# A nanobody against Jiulongibacter sediminis hypoxanthine phosphoribosyltransferase

The target was hypoxanthine phosphoribosyltransferase, a purine salvage enzyme, from Jiulongibacter sediminis. The site combined a helical face with neighboring strands and loops, and the binder was a 112-residue nanobody (VHH).

Target sequence: MITIKDKKFVSLIPKDVLESRIEILAQQLNKEFKGKNPLLIGILNGSFMFLSELSKHLDFQCEISFVKVKSYENMHSSGLVTELIGLTENIENRDVIIVEDIVDTGLTLNRILPDFDKKKPNSIKIVTMLFKESAFKGNYRPDFKAFVIDDVFVAGYGLDYNGYGRNLNQIVKVSD

Starting nanobody: EVQLVESGGGLVQAGGSLRLSCVASGITLRSRFTAWYRQPPGNERDWVATIDDDAIQYADSVKGRFTVSRDNAKNTLYLQMNSLEPEDTATYYCWDLLSNIWGQGTLVTVSS

Predicted starting complex, target first:
Amino acid sequence: MITIKDKKFVSLIPKDVLESRIEILAQQLNKEFKGKNPLLIGILNGSFMFLSELSKHLDFQCEISFVKVKSYENMHSSGLVTELIGLTENIENRDVIIVEDIVDTGLTLNRILPDFDKKKPNSIKIVTMLFKESAFKGNYRPDFKAFVIDDVFVAGYGLDYNGYGRNLNQIVKVSD
Amino acid sequence: EVQLVESGGGLVQAGGSLRLSCVASGITLRSRFTAWYRQPPGNERDWVATIDDDAIQYADSVKGRFTVSRDNAKNTLYLQMNSLEPEDTATYYCWDLLSNIWGQGTLVTVSS
């Protein structure tokens, strides 16, 4: 039982299981991307811990970058204010790997991947730590995933509840 | 209703072998991420092994001695335990990630 702010959480995926599976996922990427010098793009904030652990097990040359998508929370208090960390790399003819902490509805990727496609990369692959398959309704299905989970609220390993819990070393789910 | 029922535990001498079963109902184990855990007396639950369609993984303490398998026709997960040692004494549980359901456990006692 772990408390994050006003809610109680229970362990869902412990550290050892989580990190052992991430290593397997990295070996799948090693087989597919050996010699291709891909660009990994983490989707901030939540992907930071997963991408860090994943990258420790990659054995090919790669570049690592991050993007942060627009937030709607700033639109109501002072007009349209956006926090955007955009892509600074030229991805034309590059192999691109999008790294997500969780894909649930898939709507975030629906908003960003068309813009990446317009820049004519050689390929775009999607790697996610967590996939809520039953909730998915997006246009861009993950190519690689560590775990398929039920449609429950989770935190930890980069995922937050109201800003907290990102630094937990496991995945926890909300307790009833 | 999802249920997982472990069986096959018992008393075994060190160096011996034992095969545990976990029969599932209310879910189909095919394509599931499932695991074996164990709880030694007076200790917390420890991960033993996982299986899904992509990989089988083992905790370092059991590699080379334990083997996980799955019989989809019988909807049953197995744990073959060889070269058993007294420190393998524990209640063994199976677990399904998607449903987050645990079995009742089966006790394994390894005597020296």
């Amino acid at each position: 039982m772990i408390t994050i702010k006003d809610k109680k959480f229970v362990s869902l995926i412990p550290k050892d299981v989580l990190e052992s599976r991430i290593e397997i996922l990295a070996q799948q990427l090693n087989k597919e991307f050996k010699g291709k010098n891909p660009l990994l793009i983490g989707i901030l904030n939540g992907s930071f811990m997963f991408l860090s652990e994943l990258s420790k097990h990659l054995d090919f040359q790669c570049e690592i970058s991050f993007v942060k998508v627009k937030s709607y929370e700033n639109m109501h208090s002072s007009g349209l204010v956006t926090e955007l960390i955009g892509l600074t790399e030229n991805i034309e003819n590059r192999d691109v790997i999008i790294v997500e902490d969780i894909v649930d509805t898939g709507l975030t990727l629906n908003r960003i991947l068309p813009d990446f496609d317009k820049k004519k990369p050689n390929s775009i692959k999607i790697v996610t730590m967590l996939f809520k398959e039953s909730a998915f309704k997006g246009n861009y299905r993950p190519d690689f995933k560590a775990f398929v989970i039920d449609d429950v609220f989770v935190a930890g390993y980069g995922l937050d509840y109201n800003g907290y819990g990102r630094n937990l070393n496991q995945i926890v789910k909300v307790s009833d | 209703e999802v249920q997982l029922v472990e069986s096959g535990g018992g008393l075994v001498q060190a160096g011996g072998s034992l095969r545990l079963s976990c029969v599932a109902s209310g879910i189909t184990l095919r394509s599931r991420f499932t695991a074996w855990y164990r709880q030694p007396p007076g200790n917390e639950r420890d991960w033993v092994a996982t299986i899904d369609d992509d990989a089988i993984q083992y905790a370092d303490s059991v590699k080379g001695r334990f083997t996980v398998s799955r019989d989809n026709a019988k909807n049953t997960l197995y744990l073959q335990m060889n070269s058993l040692e007294p420190e393998d004494t524990a209640t063994y549980y199976c677990w399904d990630l998607l449903s987050n359901i645990w079995g009742q456990g089966t006790l394994v006692t390894v005597s020296s």

Residues are numbered sequentially along each chain, not by an antibody scheme. All structures and effects on binding described here were computed, and none was measured.

On the target, D16, V17, S20, R21, I24 and Q28 formed the helical face. L12, I13 and K173 lay in strands, and P14 and the stretch from F147 to D150 lay in loops. The starting nanobody met the helix with CDR2 and framework residue W47, and the strands and loops with CDR3. Its CDR1 residue F33 bridged helix and loop.

## CDR3 and CDR1 at the strands and loops

The first candidate, L97W/L98T, ranked far worse than the starting design. In the binder's CDR3, L97 had nestled among the target's L12, I13, F147 and I149, while L98 had rested against I149 and D150. The variant could not be placed on the target with confidence, so its own contacts were unknown. Tryptophan may have been too bulky for the hydrophobic patch, or threonine too short and polar to replace leucine, but the pair did not separate these possibilities.

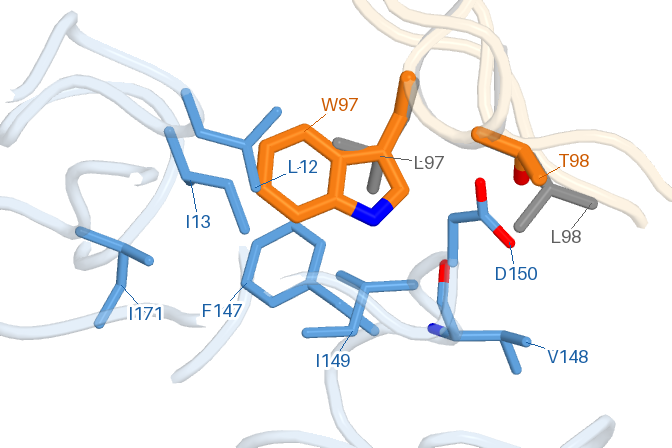
L97W/L98T laid onto the earlier design's pose near target L12, I13, F147, I149 and D150, with old side chains in gray, new ones in orange and target residues in blue. Each close-up shows one of several predicted models, with close polar atoms joined by dashes; the text goes by what most predictions agree on, which may be fewer bonds.

F33L/L98A was predicted to impair binding severely. The binder's F33 had lain against the target's V17 and F147, and its L98 against I149 and D150. Both replacements were smaller, and no reliable binding mode emerged. A loss of buried nonpolar surface was a plausible cause, although neither mutation could be blamed individually.

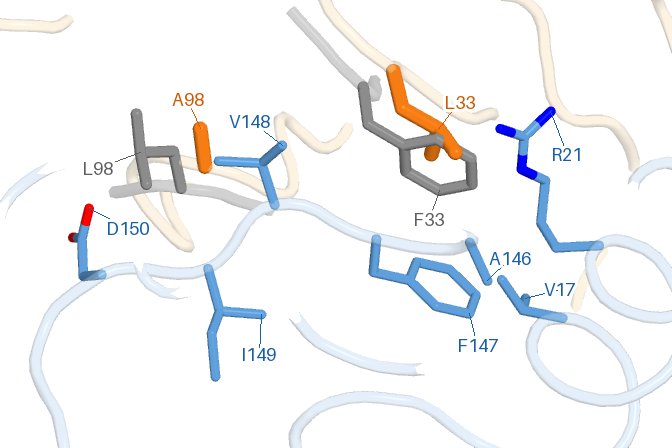
F33L/L98A with target V17, R21, F147, I149 and D150.

N100D, in CDR3, was predicted to be beneficial. The binder's asparagine had touched only the target's L12. Aspartate kept that contact and added a salt bridge to the target's K173. The two side chains are nearly the same shape, so the gain probably came from placing a negative charge beside the lysine without disturbing the packing. This candidate became the best design so far, and D100 was carried forward.

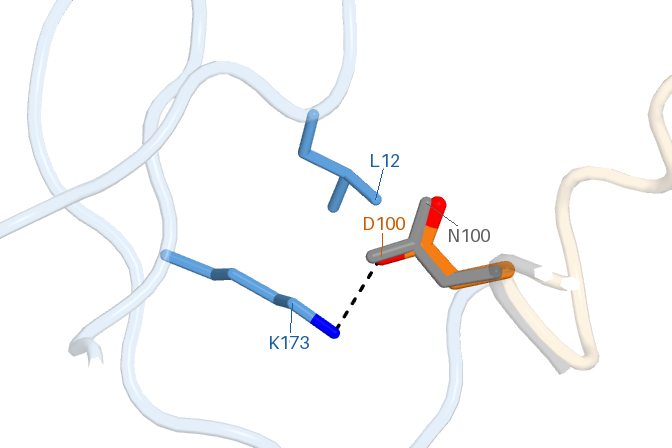
N100D with target L12 and K173.

With L97M, predicted binding was much weaker than for the N100D design. The binder's leucine had fitted against the target's L12, I13, F147 and I149, whereas the methionine variant had no dependable position on the target. Methionine is hydrophobic and similar in size, but it is unbranched and more flexible. The result suggested that this patch needed a particular shape as well as a nonpolar side chain.

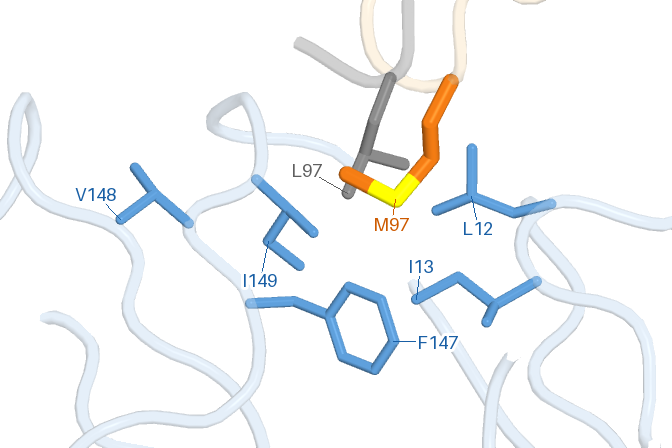
L97M with target L12, I13, F147 and I149.

F33R greatly underperformed the best design so far in silico. In that design, the binder's F33 touched the target's R21 as well as V17 and F147. The arginine variant yielded no trustworthy complex. It removed an aromatic ring from a largely nonpolar setting and would have brought a positive charge close to the target's R21, and either effect could have contributed.

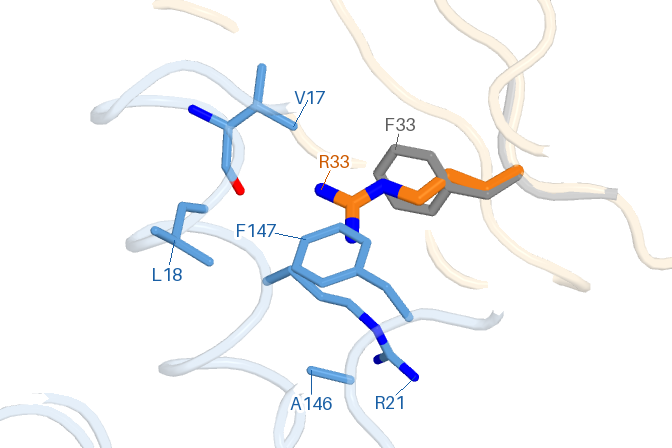
F33R laid onto the earlier design's pose, with target V17, R21 and F147.

## Where the helix meets the hydrophobic patch

The Q57W/L97P candidate was predicted to be strongly deleterious. The binder's Q57, in CDR2, had hydrogen bonded to the side chain and backbone of the target's S20 and leaned on I24. Its L97 had occupied the patch around the target's L12, I13, F147 and I149. The modelling did not settle on a pose for the variant. Proline offers less side chain to bury and restricts the backbone, which could have distorted CDR3, so the result said little about tryptophan at position 57 by itself.

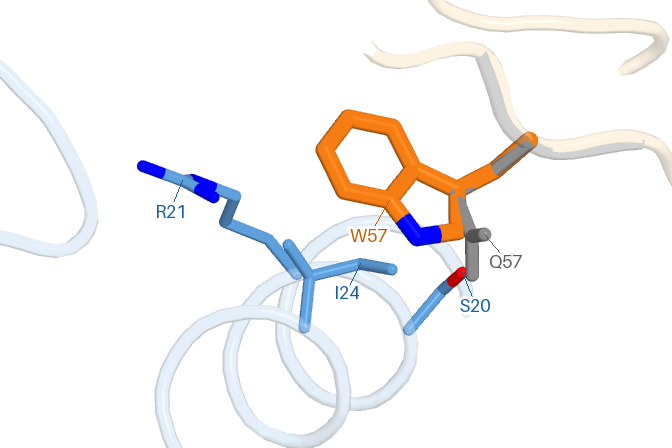
Q57W, from a variant laid onto the earlier design's pose, with target S20, R21 and I24.

F33Y/D52N ranked far below the best design so far. The binder's F33 had packed against the target's V17, R21 and F147, and its D52, in CDR2, had formed a salt bridge with that same R21. The variant's placement was too uncertain to show new contacts. Tyrosine added a hydroxyl that may not have fitted, while asparagine removed the charge needed for the salt bridge. Both were small chemical changes, and which mattered more remained open.

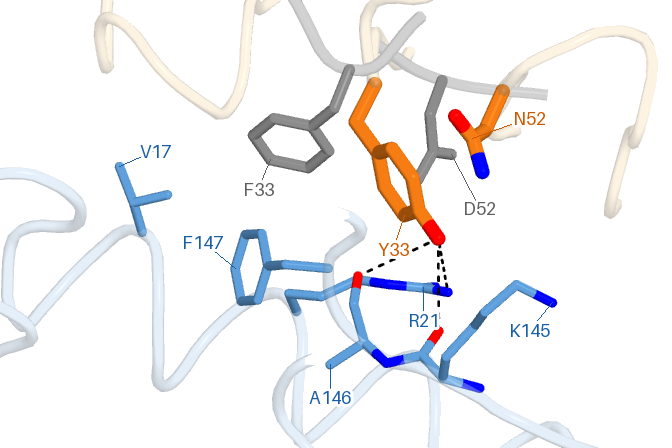
F33Y/D52N with target V17, R21 and F147.

Predicted binding was far weaker for L97I. The binder's leucine had contacted the target's L12, I13, F147 and I149, but no convincing complex was obtained with its isomer. Isoleucine is just as large and about as hydrophobic, but it branches closer to the backbone. Together with L97M, this pointed to a close fit between the shape of leucine and this part of the target.

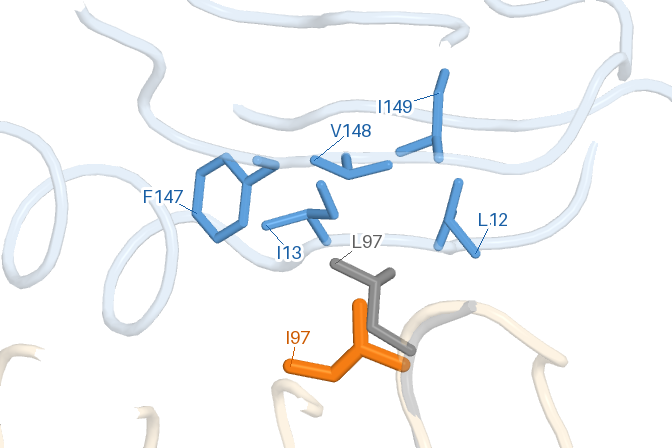
L97I laid onto the earlier design's pose, with target L12, I13, F147 and I149.

F33V was predicted to impair binding greatly. The binder's phenyl ring had spanned the target's V17, R21 and F147, and the valine variant lacked a well-defined pose. Valine is nonpolar but probably too short to reach both helix and loop. Since a charged replacement and a small hydrophobic one had each fared badly alone, the size and flat nonpolar face of phenylalanine seemed important.

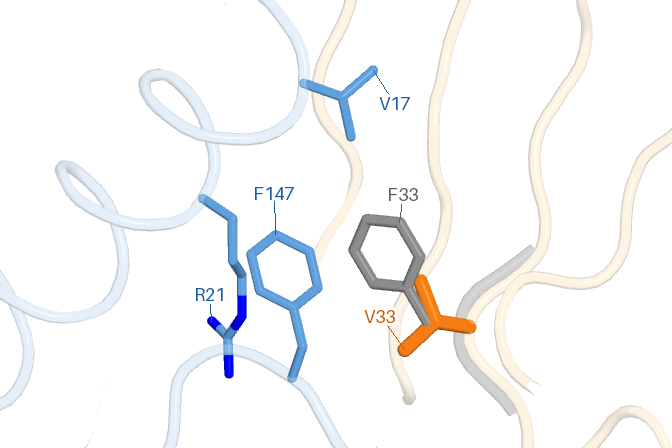
F33V laid onto the earlier design's pose, with target V17, R21 and F147.

## CDR3 beside target K173 and D150

D100R ranked much worse than the best design so far. The binder's aspartate had touched the target's L12 and paired with K173, while the arginine variant could not be positioned reliably. Reversing the charge ruled out the salt bridge and would have set a longer, positive side chain near the lysine. The order at this position, aspartate ahead of neutral asparagine and arginine far behind, was consistent with an electrostatic preference.

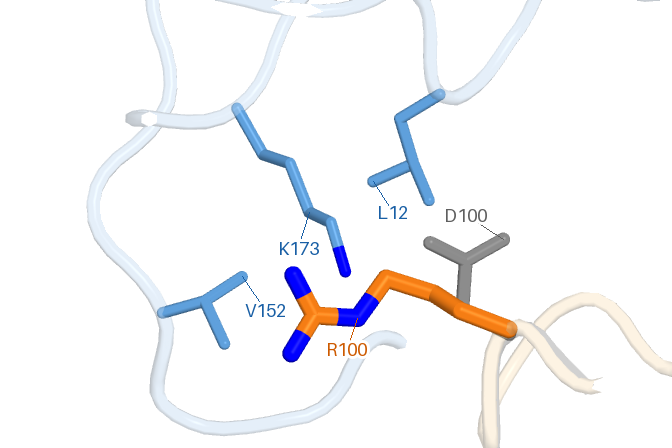
D100R laid onto the earlier design's pose, with target L12 and K173.

Combining two earlier mutations as L97M/D100R was also predicted to be highly deleterious. The candidate gave up both the binder leucine that sat among the target's L12, I13, F147 and I149 and the aspartate that paired with K173. Its binding mode was unresolved. Each mutation had been very costly alone, and there was no sign that one compensated for the other.

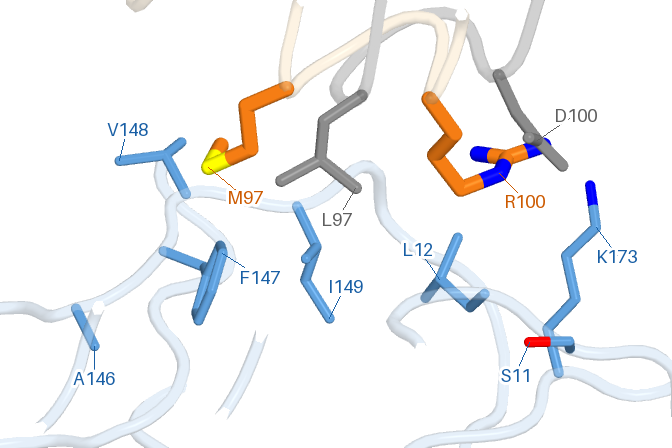
L97M/D100R with target L12, F147, I149 and K173.

L98H underperformed the best design so far in silico. The binder's leucine had lain along the target's V148, I149 and D150, and histidine touched the same residues, so the contacts did not explain the decline. The more polar ring may have been a poorer partner for the valine and isoleucine, and it formed no hydrogen bond or salt bridge with D150. The predicted cost was smaller than for the single mutations at binder position 97, but L98 was retained.

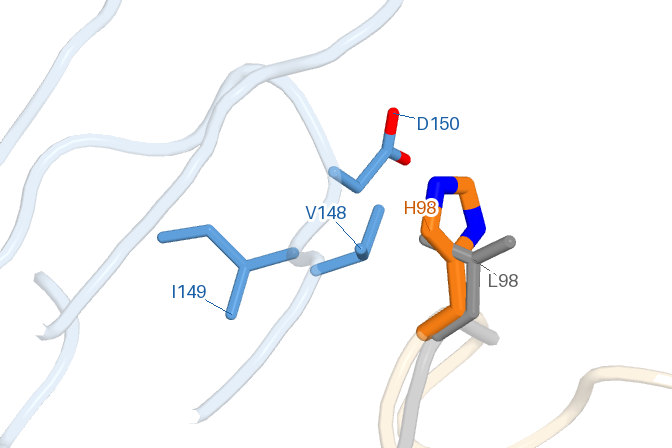
L98H with target V148, I149 and D150.

## CDR2 along the helix and CDR3 beside it

D54L, in CDR2, was predicted to improve binding. The binder's aspartate had formed a salt bridge with the target's R21 and a hydrogen bond with Q28. Leucine lost both and instead packed against the target's R21, I24 and Q28. Arginine and glutamine have nonpolar stems, and covering these along with I24 may have been worth more than polar interactions that compete with water. The binder's D52 also remained available to pair with R21. This candidate became the best design so far, carrying L54 and D100.

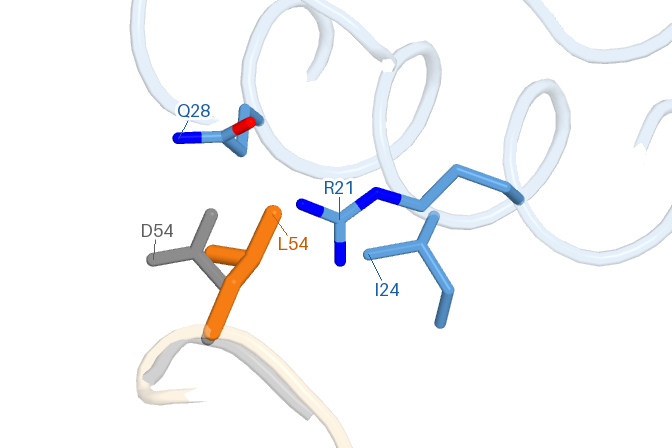
D54L with target R21, I24 and Q28.

T50Y/Q57G, with both mutations in CDR2, ranked better than the D54L design. The binder's T50 had reached only the target's V17. Tyrosine extended along V17, S20, R21 and I24, hydrogen bonding to S20 and to the backbone of R21. Meanwhile, the binder's Q57 had packed against the target's S20 and I24 and hydrogen bonded to the side chain and backbone of S20, whereas glycine only grazed those residues.

Tyrosine thus appeared to take over the glutamine's role while covering more of the helix, and glycine may have made room for the ring. Neither mutation was tested alone, so the predicted gain belonged to the pair. Both were carried into the new best design so far.

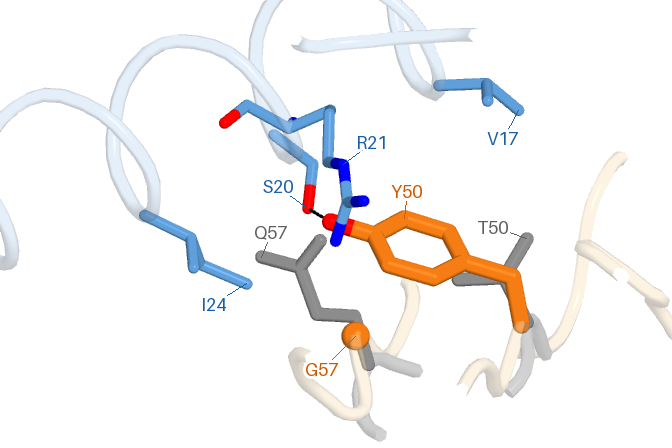
T50Y/Q57G with target V17, S20, R21 and I24.

For Y50I/L97Y, predicted binding was much weaker. The binder's Y50 had covered the helix from the target's V17 to I24 and supplied hydrogen bonds that an isoleucine side chain cannot make. Tyrosine at binder position 97 brought a large ring and a hydroxyl to the nonpolar patch of target L12, I13, F147 and I149, where leucine had sat. No credible pose was found. Given the sensitivity of position 97, the cost of Y50I itself could not be judged.

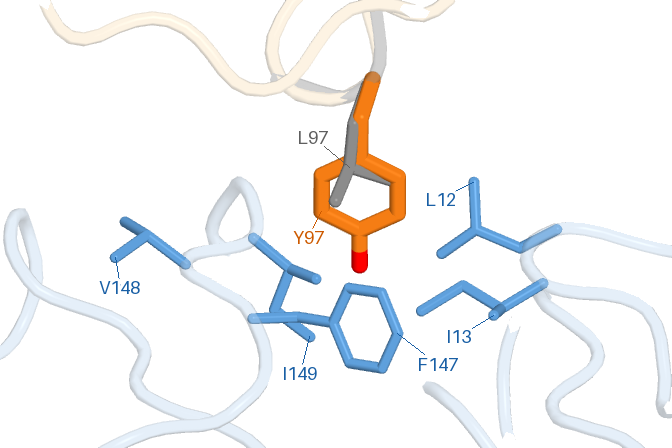
L97Y, from a variant laid onto the earlier design's pose, with target L12, I13, F147 and I149.

## The interface as a whole

The best design overall carried T50Y/D54L/Q57G/N100D. It ranked far better than the starting nanobody, and its interface was predicted with confidence.

Final nanobody: EVQLVESGGGLVQAGGSLRLSCVASGITLRSRFTAWYRQPPGNERDWVAYIDDLAIGYADSVKGRFTVSRDNAKNTLYLQMNSLEPEDTATYYCWDLLSDIWGQGTLVTVSS

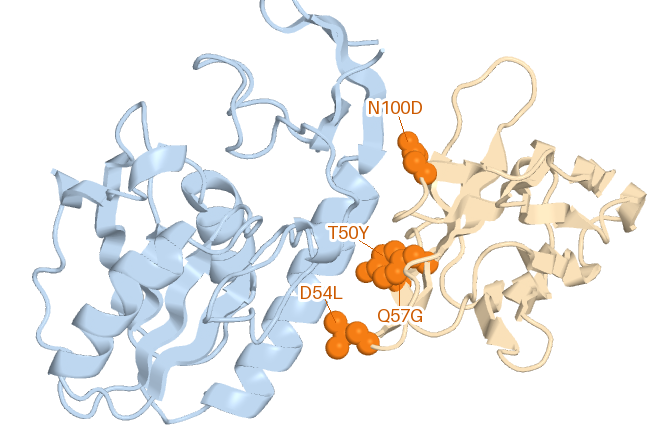
The whole final complex, with the target in pale blue, the binder in pale orange and the side chains that differ from the start as orange spheres.

The predictions favored a hydrophobic center of specific shape. This meant leucine at binder position 97 against the target's L12, I13, F147 and I149, and phenylalanine at 33 across V17, R21 and F147. Leucine was also preferred to histidine at binder position 98, along the target's V148 to D150. The binder's framework residues Y37, against target P14, and W47, against D16, V17 and S20, added to the interface but were never varied.

Along the target's helix, the predictions favored broad coverage by CDR2. Tyrosine at binder position 50, introduced with glycine at 57, provided packing and hydrogen bonds. Leucine at 54 rested on the target's R21 and Q28 in the final model, with the binder's A55 on I24. Aspartates at binder positions 52 and 100 paired with the target's R21 and K173, although only position 100 was tested alone.

The changes to avoid, according to the predictions, were replacing the binder's L97 even with a similar hydrophobic residue, shrinking or charging its F33, and placing a positive side chain next to the target's K173.